# Side-chain swaps in a nanobody against a Shewanella Secretin/TonB domain protein

A binder for this site must cover nonpolar side chains while accommodating the acidic groups and backbone hydrogen-bond partners among them. The target is a Secretin/TonB short N-terminal domain-containing protein from Shewanella, possibly one domain of it, and the binder is a nanobody. All structures and effects here are computed, and none has been confirmed by experiment.

Target sequence: MKDDTVKNIAGILLLLSLTACNSNTQTPVSSDRCDVSSDYQLDFQRLDETLQQIAHGSGCFIEADLNEIGAVKPNAVIGRYSVLQAVEQAIAGKGLTVKRDKQNGLTISKA

Starting nanobody: EVQLVESGGGLVQPGGSLRLSCAASDYTFSTYDMGWYRQAPGKGREFVAAIETSGSTYYADSVKGRFTISRDNSKNTVYLQMNSLRAEDTAVYYCAAHFSGVPGLYYWGQGTQVTVSS

Modelled complex:
Amino acid sequence: MKDDTVKNIAGILLLLSLTACNSNTQTPVSSDRCDVSSDYQLDFQRLDETLQQIAHGSGCFIEADLNEIGAVKPNAVIGRYSVLQAVEQAIAGKGLTVKRDKQNGLTISKA
Amino acid sequence: EVQLVESGGGLVQPGGSLRLSCAASDYTFSTYDMGWYRQAPGKGREFVAAIETSGSTYYADSVKGRFTISRDNSKNTVYLQMNSLRAEDTAVYYCAAHFSGVPGLYYWGQGTQVTVSS
Repeated sequence: MKDDTVKNIAGILLLLSLTACNSNTQTPVSSDRCDVSSDYQLDFQRLDETLQQIAHGSGCFIEADLNEIGAVKPNAVIGRYSVLQAVEQAIAGKGLTVKRDKQNGLTISKA
Repeated sequence: EVQLVESGGGLVQPGGSLRLSCAASDYTFSTYDMGWYRQAPGKGREFVAAIETSGSTYYADSVKGRFTISRDNSKNTVYLQMNSLRAEDTAVYYCAAHFSGVPGLYYWGQGTQVTVSS
């Protein structure tokens, strides 16, 4: 139920920004935006703040219901990680899972 | 953390009007893109309207010309004015907040019931 809602919200807001990217061009399969590495230094008390910092500007669409998971105290994300690895580090041992559900897209939910 | 509380739902006759409000907790309301969604019994949640931090507005085709979204940042509130209501508008209406620039990360309200019935 909430997954459909998130896709609808994201689709509407992203249509304004992703129209040029929806041409179904041969975006390099080996160049998924969720696999791009950056240096992180994130040590917030709340997962919603950590996820915002990981996702912003990454090109990786990270989907999550923050009513459900935003208050989780994340692990620190310090060092060089891909976007996916940064999320995995943040949620490790917290009863959450992340999955790659489309190219350039991740979904986080309770395990 | 953002908490969202919808109000203003109720029972109304076809052709009637309702004004929904969504009060947001907190300090950074002006930095969120806001939306209204609805869910009828046995159906998935569908987009109704959105208003960006810029003030730009978007509507589902089914509500264009009848519904108006607006926001008042000084009151941390988003509104949905619903005119010319029809039976198919019957649903629970949800307010949602998204981090600007990060549309996949969202908060929801608990919803307010709108029933359009003779």

Numbering runs sequentially along each chain, with no antibody scheme. The nanobody initially docks mainly through CDR3, against the target's helix around L51 and the strand from F61 to A64. Each step modifies the reference, meaning the best design so far, and is compared with it.

Step 1. Swapping Y to W at position 107 in CDR3 is predicted to benefit binding. The tyrosine hydrogen-bonds to target D48 and rests against D48 and L66. Tryptophan gives up that bond, keeps the packing and also reaches target N67, while the pose shifts and binder L105 leaves target Q52. The broader ring or the adjusted pose may compensate for the lost bond. This variant becomes the reference.

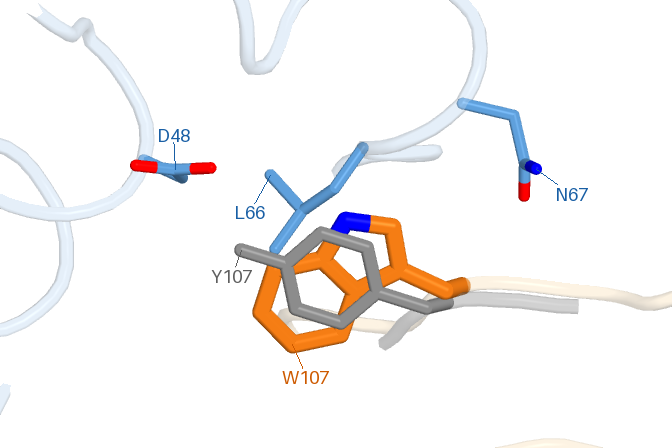
Y to W at position 107, with the old side chain gray, the new one orange and target D48, L66 and N67 blue. Each close-up shows one of several predicted models, with close polar atoms joined by dashes; the text follows the consensus of the predictions, so the two can differ.

Step 2. With D to E at position 33, G to R at 101 and V to Y at 102, predicted affinity falls sharply. No reliable pose emerges. Of the original residues, only V102 in CDR3 has a steady contact, against target H56. A bulky ring may not fit there, but the swaps cannot be separated. The reference stands.

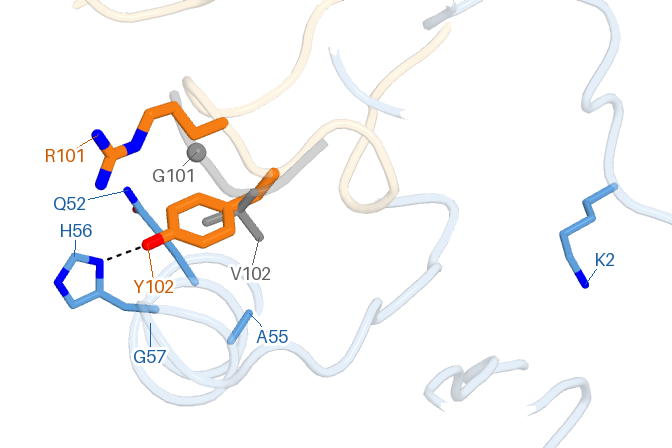
V to Y at 102 and G to R at 101, near target Q52, A55 and H56.

Step 3. In the presence of S to I at position 56, Y to E at 58 and Y to R at 106, modelled binding appears enhanced. The CDR2 positions, 56 and 58, make no steady contact before or after. In CDR3, R106 retains the backbone hydrogen bonds to target A64 and L66, and trades the tyrosine's packing on A64 and D65 for a salt bridge with target E63. The pose shifts. A positive charge plausibly suits this acidic stretch, although its contribution is not isolated. All three swaps carry forward.

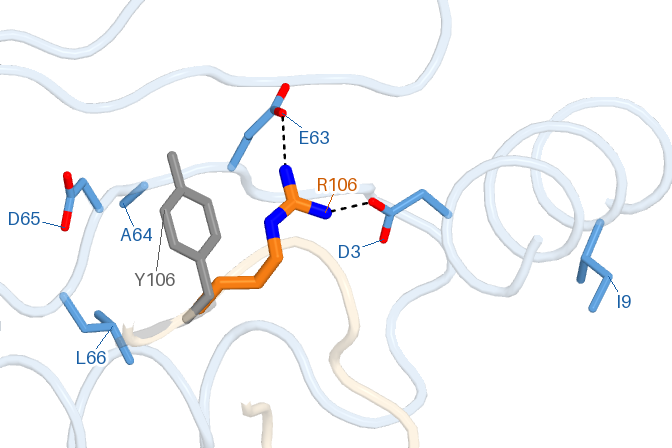
Y to R at position 106, beside target E63, A64, D65 and L66.

Step 4. The predicted effect of R to A at position 106 with W to Y at 107 is negative. Alanine keeps the backbone bonds but loses the bridge to target E63. Tyrosine hydrogen-bonds to target D48 instead of packing against it, and binder F99 reaches target L66 in a shifted pose. The missing charge is one possible cause, and the reference is kept.

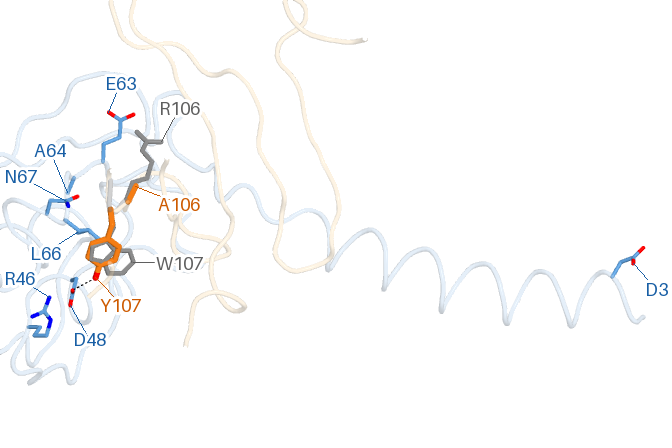
R to A at 106 and W to Y at 107, with target D48, E63, A64 and L66.

Step 5. For this binder, F to W at position 99, L to R at 105 and W to F at 107 are expected to hinder binding severely. The variant has no dependable placement. In the reference, F99 lies against target Q52, W107 against D48 and L66, and L105 among L51, I62, A64 and L66. Putting a charge into that last, nonpolar patch is the likeliest problem, though the other swaps may contribute. None is retained.

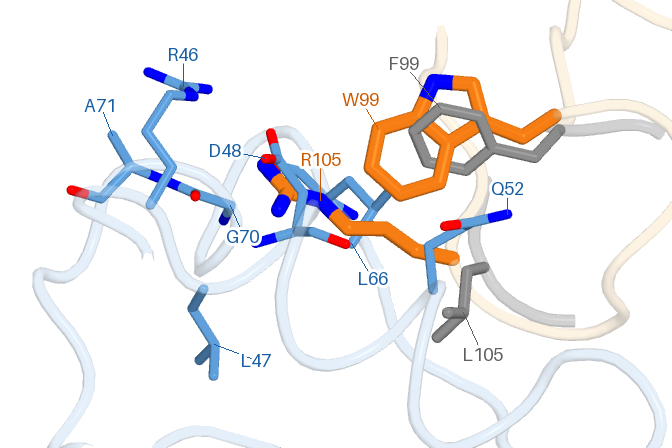
L to R at 105 and F to W at 99, overlaid on the reference pose near target D48, Q52 and L66.

Step 6. Combining E to Y at position 58, F to P at 99 and W to Y at 107 presumably makes the binder far inferior to the reference. Position 58 stays clear of the target, P99 still meets target Q52, and Y107 exchanges packing on D48 for a hydrogen bond. The pose shifts and binder L105 regains Q52. These contacts do not explain so large a loss, though proline could constrain the loop unfavorably. The swaps are dropped.

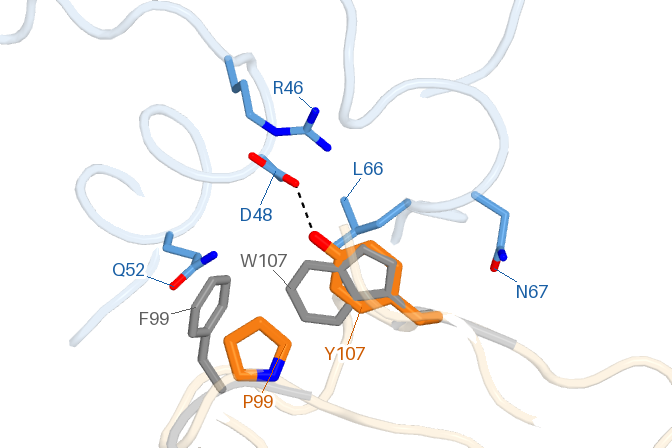
W to Y at 107 and F to P at 99, with target D48, Q52 and L66.

Step 7. Swapping L to Y at position 105 and R to N at 106 is likely to be very detrimental to binding. The prediction cannot settle on a pose. Tyrosine may be too large and polar for the leucine's place among target L51, I62, A64 and L66, and asparagine cannot form the salt bridge to target E63. Either could matter, and the reference is unchanged.

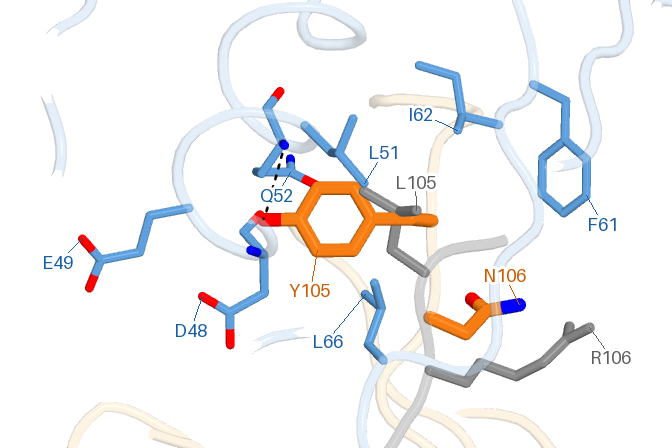
L to Y at 105 and R to N at 106, near target L51, I62 and L66.

Step 8. When H to T at position 98 and L to I at 105 enter the binder, computed affinity drops steeply. The resulting pose is uncertain. H98 in CDR3 has no steady contact, whereas L105 fills the target's nonpolar patch. Isoleucine is similarly hydrophobic but branches nearer the backbone, so shape may matter here, unless the swap at 98 disturbs the loop. Neither is kept.

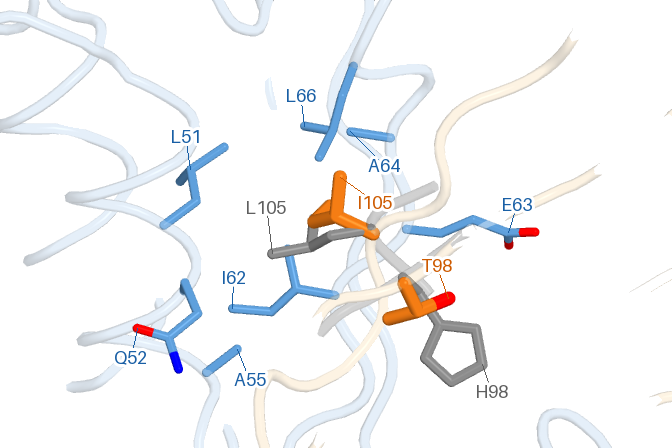
L to I at 105 and H to T at 98, overlaid on the reference pose beside target L51, I62, A64 and L66.

Step 9. With E to Y at position 58, R to P at 106 and W to Y at 107, predicted binding appears greatly diminished. Proline lacks a backbone NH, and P106 only grazes the target, losing the bonds to A64 and L66 and the bridge to E63. In the shifted pose, Y58 meets target T5 and N8, Y107 hydrogen-bonds to D48 and Q52, and L105 reaches Q52. These gains apparently cannot replace the backbone pairing. The reference stands.

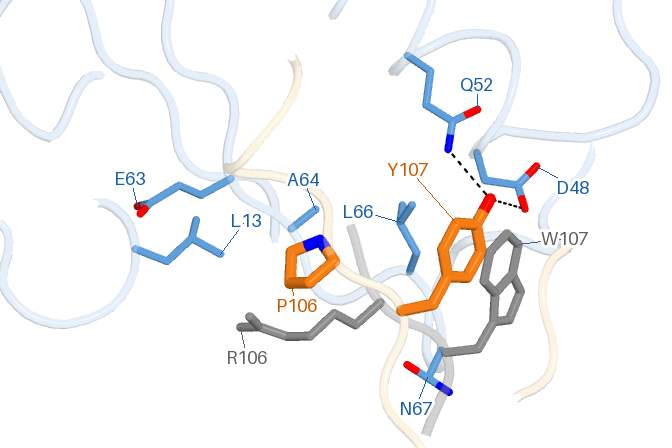
R to P at 106 and W to Y at 107, with target D48, Q52, E63, A64 and L66.

Step 10. The computed effect of W to Y at position 107 alone is about neutral. Tyrosine keeps the packing on target D48 and L66 and adds a hydrogen bond to D48, while target Q52 exchanges binder F99 for L105. Tryptophan's advantage in step 1 thus seems to depend on context, and the losses in steps 4, 6 and 9 probably arise from the accompanying swaps. W107 stays.

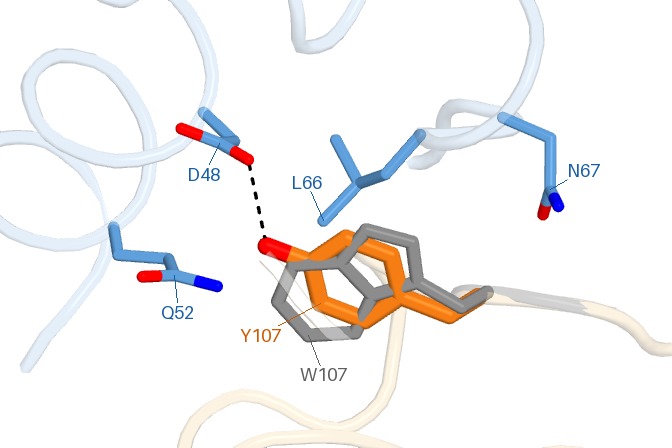
W to Y at position 107, with target D48, Q52, L66 and N67.

Step 11. Together, D to W at position 33, G to L at 104 and W to P at 107 are predicted to hinder binding greatly. No credible pose is found. D33 in CDR1 has no steady contact, but G104 pairs its backbone with target A64 and W107 covers D48 and L66. Added bulk at 104 and proline at 107 could each disrupt this segment. All are discarded.

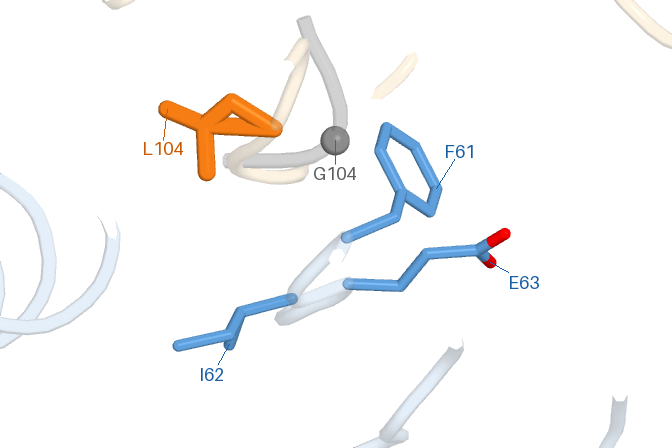
G to L at position 104, beside target F61, I62 and E63.

Step 12. Swapping only G to V at position 104 presumably leaves the binder far weaker than the reference. This change suffices to abolish a reliable pose. Glycine probably permits the close approach or backbone angles needed to hydrogen-bond with target A64, which would also fit the result with leucine. G104 is retained.

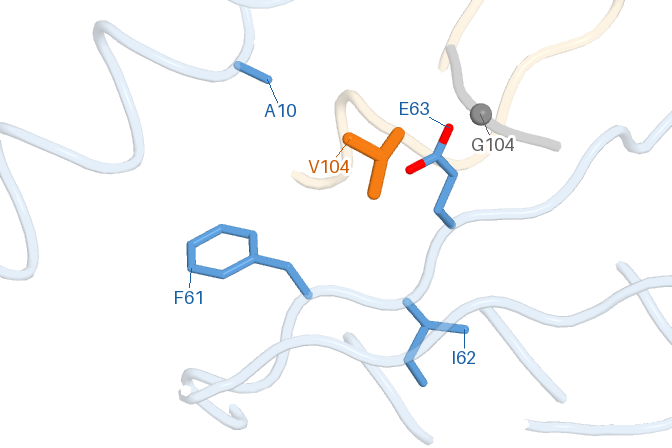
G to V at position 104, beside target F61, I62 and E63.

Step 13. Introducing H to F at position 98, P to F at 103 and W to Y at 107 is likely detrimental to binding. F98, like H98, makes no steady contact. P103 rests on target F61, whereas F103 lies against target I9 and A10 in a shifted pose. Y107 adds its D48 bond, and binder F99 reaches target L66. Leaving F61 may be costly, but the swap at 98 could also be responsible. The reference is kept.

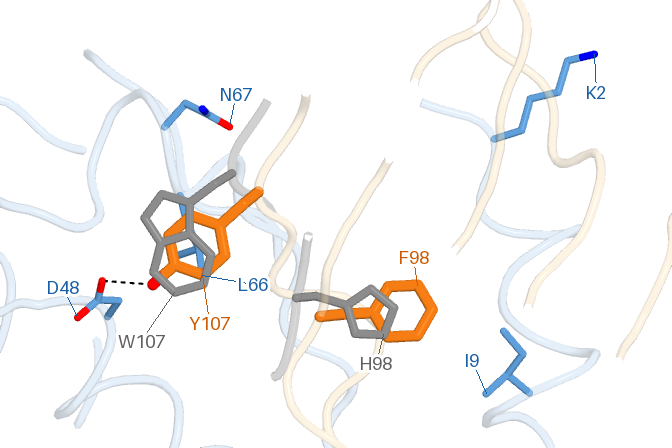
W to Y at 107 and H to F at 98, with target D48, L66 and N67.

Step 14. With H to F at position 98 and R to A at 106, modelled affinity falls. F98 stays off the target, and A106 keeps its backbone bonds but loses target E63. New contacts from binder F99 to target L66 and W107 to N67 do not compensate. As in step 4, removing the positive charge is a plausible cause, though not an isolated one. Neither swap carries forward.

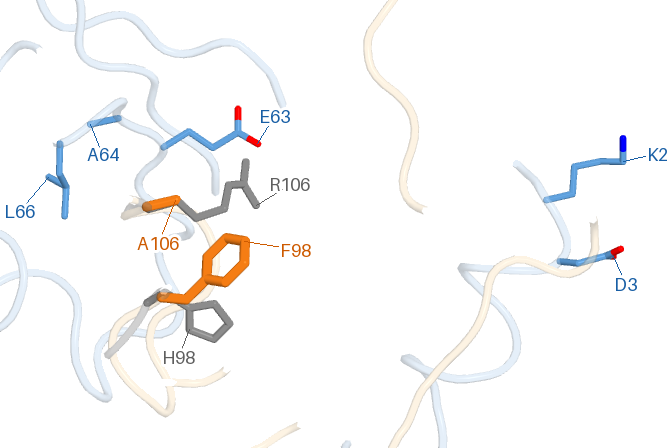
R to A at 106 and H to F at 98, with target E63, A64 and L66.

Step 15. In the presence of G to R at position 101, predicted binding appears essentially unaffected. Both residues merely brush target H56, so this CDR3 position seems to have room to spare. That points to the other swaps in step 2, although the background differs. G101 stays.

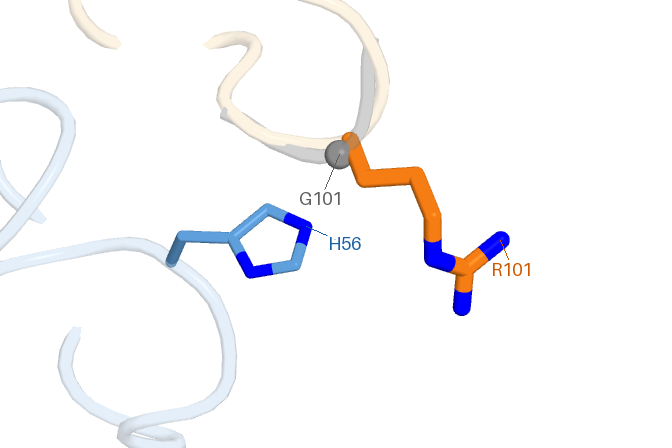
G to R at position 101, near target H56.

Step 16. The predicted effect of F to V at position 99 with R to K at 106 is positive. Valine largely withdraws from target Q52, which binder V102 and L105 now contact. Lysine keeps the backbone bonds to target A64 and L66 but forms no salt bridge, so that bridge is dispensable here. The smaller residue at 99 may let the loop settle against the helix, while lysine preserves the charge, but neither swap can be credited alone. Both carry forward.

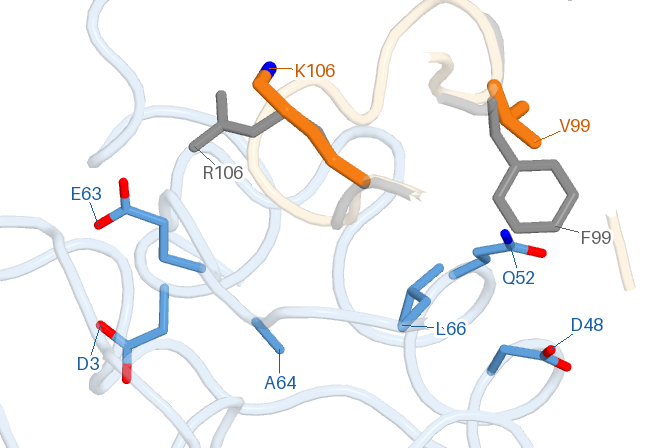
R to K at 106 and F to V at 99, with target Q52, E63, A64 and L66.

The step 16 variant is the best overall, with a confidently modelled interface and far better predicted binding than the start. It carries I56, E58, V99, K106 and W107.

Final nanobody: EVQLVESGGGLVQPGGSLRLSCAASDYTFSTYDMGWYRQAPGKGREFVAAIETSGITEYADSVKGRFTISRDNSKNTVYLQMNSLRAEDTAVYYCAAHVSGVPGLKWWGQGTQVTVSS

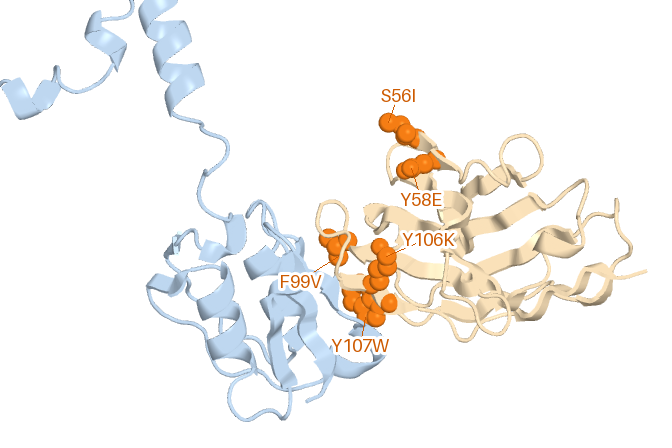
The final complex, with the target pale blue, the binder pale orange and side chains that differ from the start as orange spheres.

For this target, the predictions favor a CDR3 that pairs its backbone with target A64 and L66, using glycine at 104 and a positively charged residue, lysine or arginine, at 106. They favor leucine at 105 among target L51, Q52, I62, A64 and L66, and tryptophan or tyrosine at 107 over target D48 and L66. Compact V102 and P103 cover target H56 and F61, while valine suffices at 99. In the framework, binder E1 forms a salt bridge with target R46 and the W108 backbone bonds to target N67, though neither position is varied.

The clearest thing to avoid is a bulky side chain at 104. The predictions also disfavor replacing L105, removing the charge at 106, placing proline at 99, 106 or 107, and putting large rings at 102 or 103, although that evidence comes only from combined swaps.